# Replacements in a nanobody against a DUF1819 family protein

The nanobody covered a mostly helical surface of a DUF1819 family protein from Flavobacteriaceae, where aromatic and aliphatic side chains lay among acidic and basic ones. All structures were predicted, and each effect reflects a computed assessment of the interface rather than a measurement.

Target sequence: MIAEKKYNFSFTAASLRTREFVLVAKHLFENSVEDVESALGNGKKATGRRYFKEMYKWIDTLTKGQIKALLEGSYKVQNEITFIAACKHFHFIRDFIIEVVREKYLVYDYEITDGDYISFFRRKAEYHPEMNKLTEVTQKKVKQVTFKILEQAGLINNVRSKMIQPQIIESETRKAILADNAELFKIFLLSDFDIENLKA

Starting nanobody: QVQLVESGGGLVQAGGTLKLSCAASGSDEVIVAMAWYRQAPGKQRELVASIRGSTFIDYADSVKGRFTISKDNAENTLYLRMNSLKPEDTAVYYCKATAYFDSREYDYWGQGTQVTVSS

Computed backbone of the complex, before any changes:
Amino acid sequence: MIAEKKYNFSFTAASLRTREFVLVAKHLFENSVEDVESALGNGKKATGRRYFKEMYKWIDTLTKGQIKALLEGSYKVQNEITFIAACKHFHFIRDFIIEVVREKYLVYDYEITDGDYISFFRRKAEYHPEMNKLTEVTQKKVKQVTFKILEQAGLINNVRSKMIQPQIIESETRKAILADNAELFKIFLLSDFDIENLKA
Amino acid sequence: QVQLVESGGGLVQAGGTLKLSCAASGSDEVIVAMAWYRQAPGKQRELVASIRGSTFIDYADSVKGRFTISKDNAENTLYLRMNSLKPEDTAVYYCKATAYFDSREYDYWGQGTQVTVSS
């Protein structure tokens, strides 16, 4: 058994904020947004600063090709890249999608239950000692953020019913994934067979 | 406030290799770009290499193919690996960081580290 990397549970943004994420990228790489902190915080300076710091960390996970897709793509492409960045930054969310949501989807089991989440959380805690130190408040926030991101990415219909949805990935996003790591297709619920076909 | 501490300078023979480090520390400021500059005696400070984010890298023509800039985000440290060093690379090397805070970009400079390349 190989020790896994520590999970990052420092959720500041609490959701995918794709339009704001694009503004941050444009500020960083196109010099086209002068007061990105004010835009991020709706005028609340300290809030905007916290969001900028977090979103910068998400951008740091992206390849040059993924950043270009984020800057130049349609809103759907931008949302897909933002979701990729979230999963690259928050490995707990990535693993929940791959190990639970994808596995259920591939066997036509489309409802994510509270039991599914609880079982996953407990299983991961066996290999991630840092999870045993989380407060009850933080554990509730982790669950809330996880499902909000799934909803915003279109993996589930909403956070109440949690019904898994079919995934259609834009061509620009597929190219940007192939140039990085084809295993990333798993966060879009693709089977190993589908992934091999895209590599061909 | 961002504080920058350079290290790794020294005396090396021509053809040699050095690796410079620049450790950045600071509170709430996000470092959006970092760069290495150098200044030889009697000359103006010049850009050597820069990195914006983690992926957009630029080099001065005089060092392309010999120098490599990299960044370790976990340690908040900038590196410059200098191969095939020449006497004209002799200079004080300065680390620069650009931080974004309070809707503005701020430049910070280290105190520099001396690199001397002997023939």

Numbering is sequential along each chain, not by an antibody scheme. The starting design served as the first running best.

## Trial 1: V30D and F56W

Binder V30, in CDR1, rested against target F52, K53 and Y56, while binder F56, in CDR2, lay against target F29, K64 and I67. With aspartate and tryptophan in their places, the design was predicted to bind far worse. No reliable pose emerged. A charge beside aromatic rings or an oversized indole could each have been responsible.

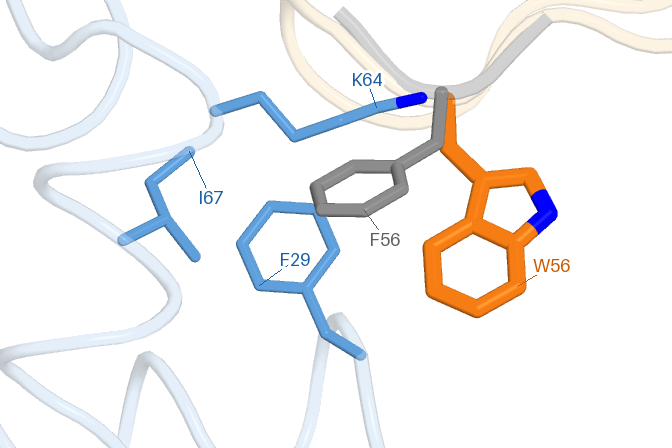
F56W is overlaid on the earlier design's pose near target F29, K64 and I67, with the old side chain gray, the new one orange and target residues blue. Only one of the repeated predictions is pictured each time, with dashes for its possible hydrogen bonds; only those that persist from model to model count as bonds in the text.

## Trial 2: D102Y

In CDR3, binder D102 formed a salt bridge with target K45 and a backbone hydrogen bond to target E37, whose like charge lay close by. Tyrosine made the modelled interaction much weaker. The variant could not be placed with confidence, but the salt bridge may have been worth more than relief from the repulsion.

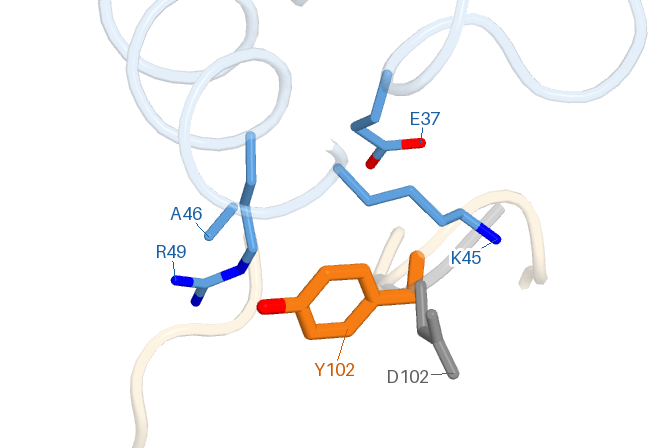
D102Y is shown with target E37, K45 and R49.

## Trial 3: F56L and Y100K

Leucine replaced binder F56, the ring against target F29, K64 and I67. Lysine replaced Y100 of CDR3, which touched target H27, V36, E37 and F52 and hydrogen-bonded to the V36 backbone. The pair was predicted to impair binding severely. The new pose was uncertain, and lost nonpolar contact at either position, or the added charge, might explain the result.

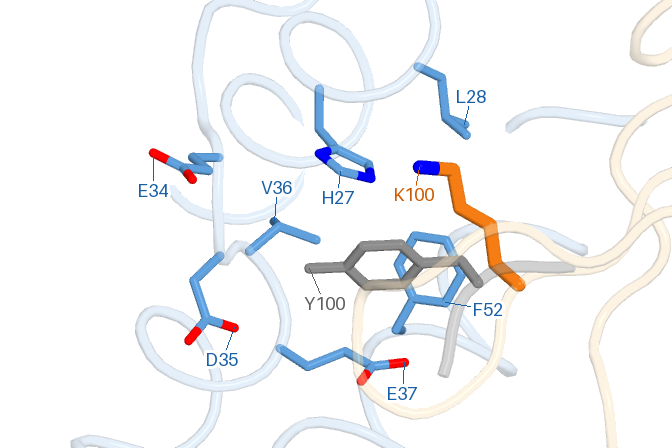
Y100K appears among target H27, V36, E37 and F52.

## Trial 4: V30T and T55S

Binder V30, against target F52, K53 and Y56, became threonine. T55 of CDR2, which only grazed target L62, K64 and I67, became serine. Predicted binding was about the same, and neither replacement was kept.

T30 still met target F52 and Y56, probably because threonine shares valine's branched shape. S55 hydrogen-bonded to the backbone of target L62 and touched T63 and K64, with no net benefit for the pair.

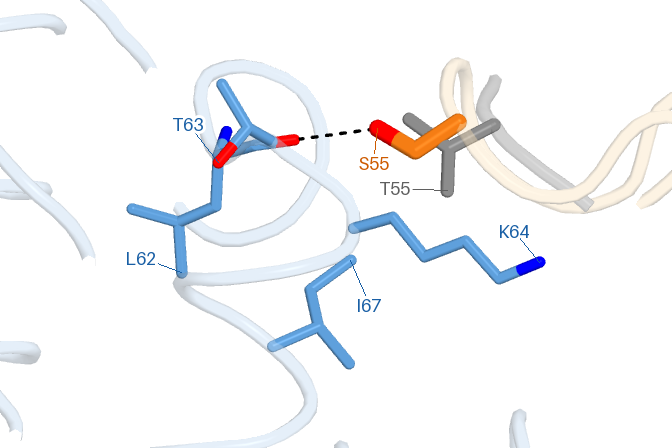
T55S is drawn beside target L62, T63, K64 and I67.

## Trial 5: G53S

Binder G53, in CDR2, made only faint contact with target F29, Y56 and D60. Serine there was predicted to destabilize the complex. Its contacts could not be established, though a hydroxyl may be poorly suited to a site lined by aromatic rings.

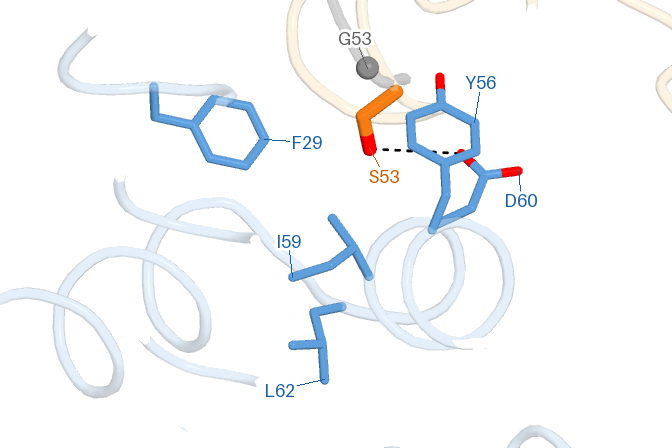
G53S is shown near target F29, Y56, I59 and D60.

## Trial 6: D28P and F101M

Proline replaced binder D28, a CDR1 residue that brushed target K53, and methionine replaced F101 of CDR3, which lay against target R49. The modelled interaction got weaker. Without a dependable pose, the cause remained open: proline restricts the backbone, while methionine lacks the flat ring that often pairs well with arginine.

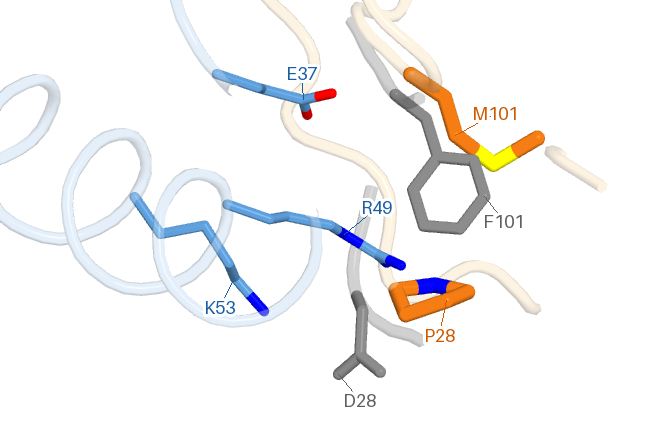
D28P and F101M appear with target E37, R49 and K53.

## Trial 7: G53A and F101Y

Binder G53, in light contact with target F29, Y56 and D60, gained a methyl group, and binder F101, against target R49, gained a hydroxyl. This design was predicted to bind better and became the running best.

A53 settled against target F29 and Y56, Y101 kept the contact with target R49, and binder T55 now leaned on target I67. The methyl plausibly filled a small nonpolar gap without serine's need for a hydrogen-bond partner. Neither replacement was tested alone, however, so the gain belonged to the pair.

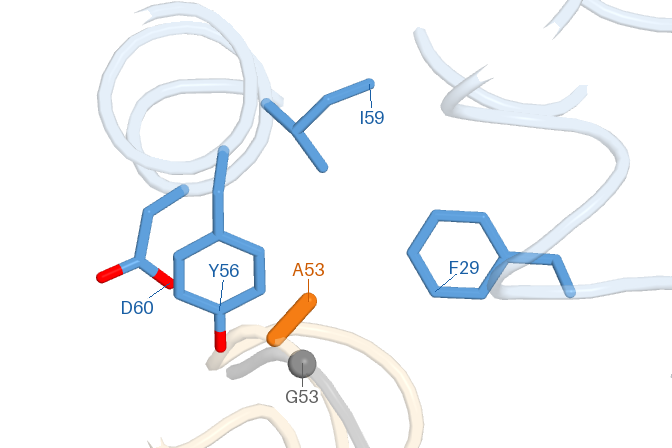
G53A is drawn with target F29, Y56, I59 and D60.

## Trial 8: V32N

In CDR1, binder V32 nestled against target L28, F52 and Y56, with a backbone hydrogen bond to the last. Asparagine was predicted to impair binding. N32 kept the hydrogen bond but lost target F52, and binder A53 and T55 also lost contacts. A polar amide probably suited this hydrophobic patch less well than valine.

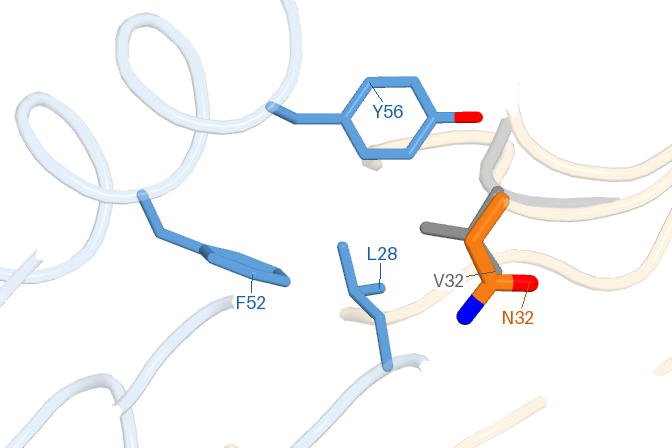
V32N is shown beside target L28, F52 and Y56.

## Trial 9: E29Q and S103N

Binder E29, in CDR1, scarcely reached target R49. S103, in CDR3, touched and hydrogen-bonded to target D35, and its backbone bonded to target E37. Replacing them with glutamine and asparagine left the modelled interaction essentially unchanged, so the running best stood.

Q29 had no steady partner. N103 kept the bond to target D35 and bonded to the backbone of V36 and E37, while binder Y100 gained a bond to target E37. Binder V32 and A53 lost aromatic contacts, which may have offset these additions.

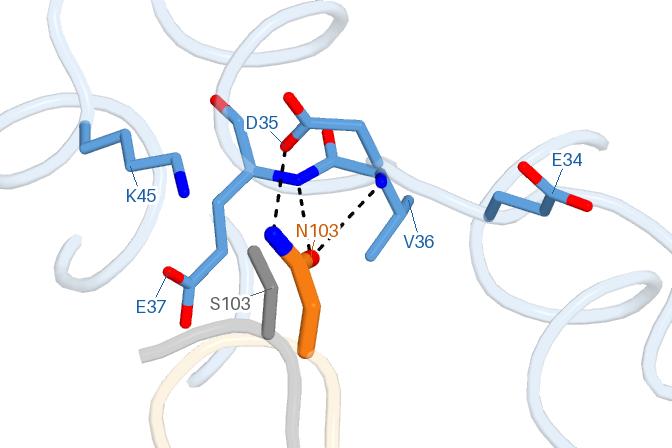
S103N appears near target D35, V36 and E37.

## Trial 10: Y100L

In the running best, binder Y100 touched target H27, V36, E37 and F52, and its backbone hydrogen-bonded to target R49. Leucine was predicted to stabilize the complex and was carried forward.

L100 retained target V36, E37 and F52. Binder K71, in the framework, gained a salt bridge with target D60, and binder S103 bonded to the target V36 backbone. Binder V30 traded target Y56 for R49, and binder I31 lost its backbone bond to target Y56. A smaller side chain may have let the nanobody seat itself more favorably, with benefits away from the replacement.

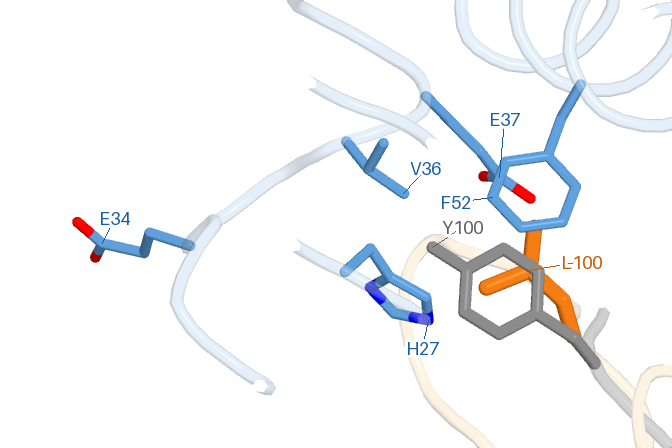
Y100L is drawn among target H27, V36, E37 and F52.

## Trial 11: D28E and V30Y

Binder D28, whose backbone bonded to target R49, became glutamate, and binder V30, against target R49, F52 and K53, became tyrosine. The variant was predicted to bind much worse. No trustworthy pose was found. Tyrosine may have been too bulky, although the longer acid could also have contributed.

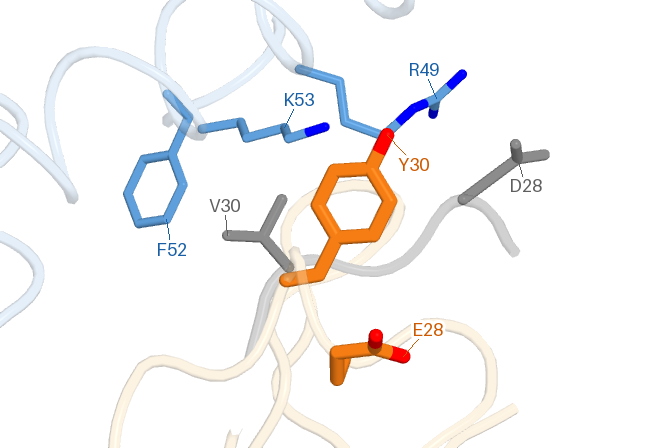
V30Y and D28E are shown with target R49, F52 and K53.

## Trial 12: I31P and A53P

Prolines replaced binder I31, a CDR1 residue that skimmed target Y56, and binder A53, which touched target F29 and Y56 and made a backbone hydrogen bond to the latter. The modelled interaction became far weaker.

P31 remained marginal. P53 touched target F29, Y56 and I59 but lacked the hydrogen bond, and binder D28 lost its bond to target R49. Proline has no backbone NH and little flexibility, so either replacement could have disturbed its loop.

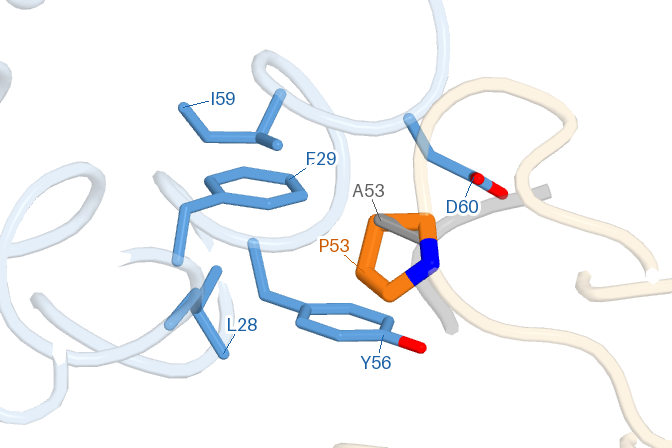
A53P appears beside target F29, Y56 and I59.

## Trial 13: V30Y and A53V

Tyrosine replaced binder V30, next to target R49, F52 and K53, while valine replaced binder A53, next to target F29 and Y56. Together they were predicted to destabilize the complex greatly.

Y30 met target F52, K53 and Y56. V53 reached target D60 but lost its backbone bond to Y56, and the salt bridge from binder K71 disappeared, although binder R52 gained contacts. Extra bulk at either site may have shifted the fit.

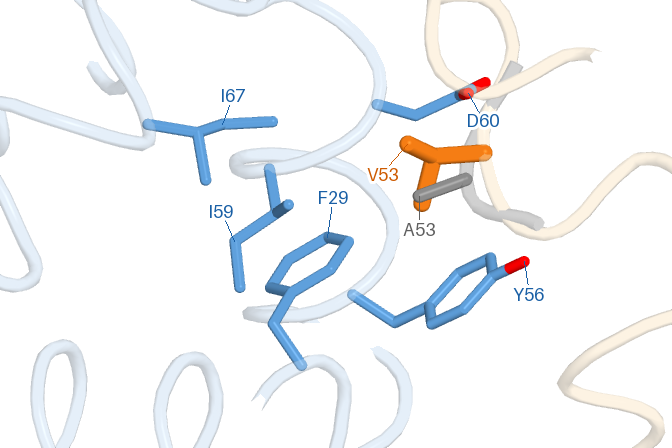
A53V is drawn near target F29, Y56 and D60.

## Trial 14: D102Y

In this running best, binder D102 still had its salt bridge to target K45 and its backbone bond to target E37. Tyrosine was again predicted to impair binding, though by less than in the starting design.

The ring lay against target E37, K45 and R49, but both polar links were gone. Contacts shifted elsewhere too, including a new salt bridge from binder D28 to target K53 and losses at binder V32. Both trials suggested that this position preferred an acid despite the neighboring glutamate.

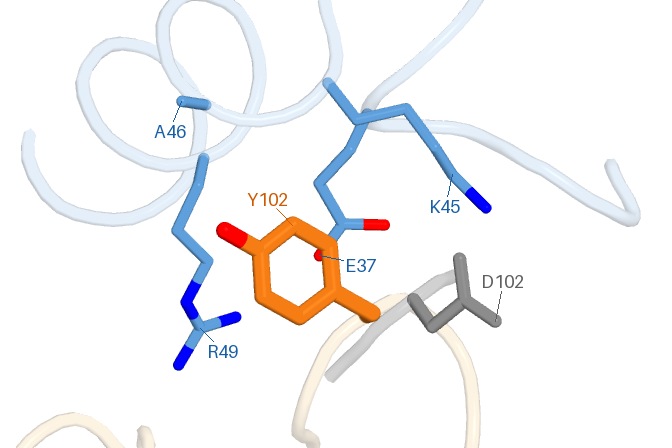
D102Y is shown against target E37, K45, A46 and R49.

## Trial 15: L100H and E105F

Histidine replaced binder L100, which touched target V36, E37 and F52. Phenylalanine replaced E105, also in CDR3, which hydrogen-bonded to target H27. The modelled interaction got stronger, making this the running best.

H100 hydrogen-bonded to target H27 and E37 while still touching F52, and F105 covered target H27 and L28. Binder D102 gained a salt bridge with target R49 and binder T55 a bond to the target K64 backbone, while binder D28 and R52 lost hydrogen bonds. A compact polar ring beside a hydrophobic one may have matched this mixed surface, but their contributions were not separated.

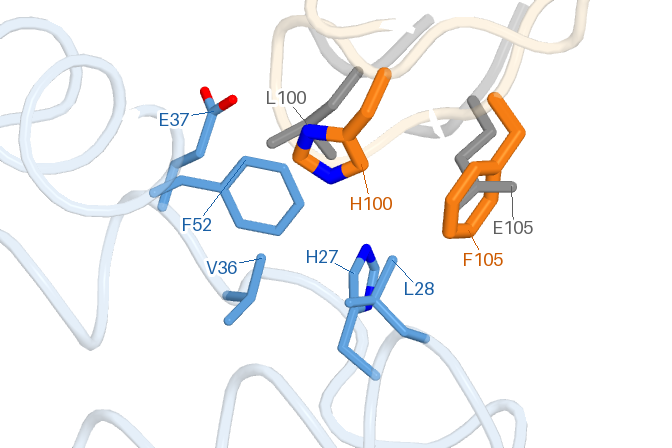
L100H and E105F appear with target H27, L28, V36, E37 and F52.

## Trial 16: V30R

Binder V30 now lay against target F52, K53 and Y56. With arginine there, the design was predicted to bind far worse. R30 kept the aromatic contacts but lost target K53, and binder T55 lost its bond to the target K64 backbone. A long cation probably fitted poorly beside a lysine, at a site that had tolerated compact, neutral threonine.

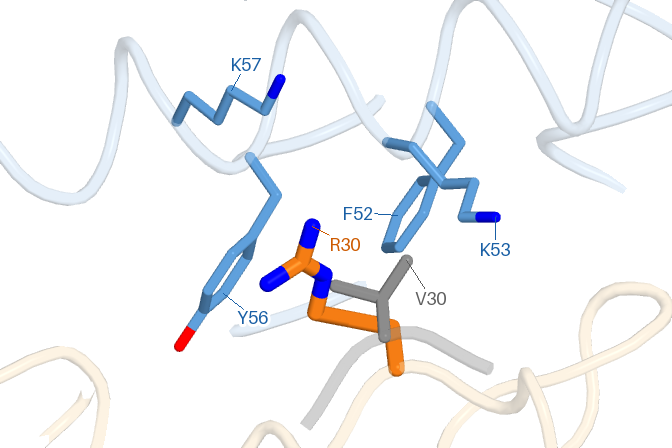
V30R is drawn beside target F52, K53, Y56 and K57.

## The design with G53A, Y100H, F101Y and E105F

The overall best came from trial 15. It was predicted to bind far better than the start, with a confidently modelled interface.

Final nanobody: QVQLVESGGGLVQAGGTLKLSCAASGSDEVIVAMAWYRQAPGKQRELVASIRASTFIDYADSVKGRFTISKDNAENTLYLRMNSLKPEDTAVYYCKATAHYDSRFYDYWGQGTQVTVSS

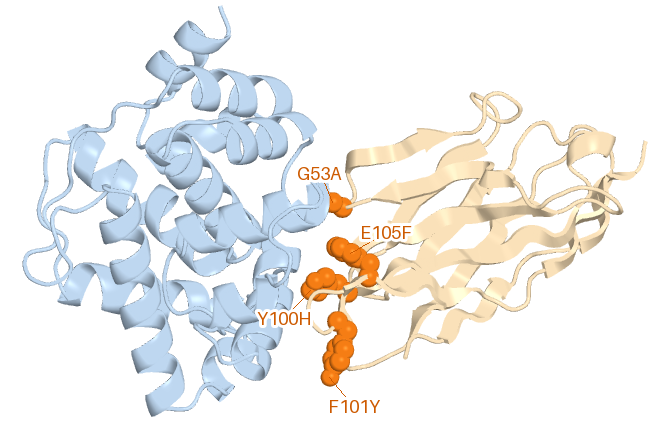
The whole final complex is shown with the target pale blue, the binder pale orange and the side chains that differ from the start as orange spheres.

## What this target wants from a binder

The predictions favor compact, largely nonpolar side chains against target L28, F29, F52 and Y56: valine at binder positions 30 and 32, and alanine at 53. Nearby, the best model kept binder F56 against target F29, K64 and I67, while binder S54, K71 and N73 made polar links to target D60. None of those four binder positions was varied alone.

In CDR3, the predictions favor aspartate at 102 for target K45 and R49, and something smaller than tyrosine at 100. Histidine at 100 with phenylalanine at 105 fared best, as a pair. The best model also had an aromatic ring at 101 against target R49 and a small hydrogen-bonding residue at 103 facing target D35.

Single replacements argue against arginine at binder position 30, asparagine at 32, serine at 53 and tyrosine at 102. Paired replacements cast less certain doubt on aspartate or tyrosine at 30, valine at 53, lysine at 100 and prolines in CDR1 and CDR2. Overall, the predictions favor a close fit over added bulk at the aromatic patch, with the surrounding salt bridges preserved.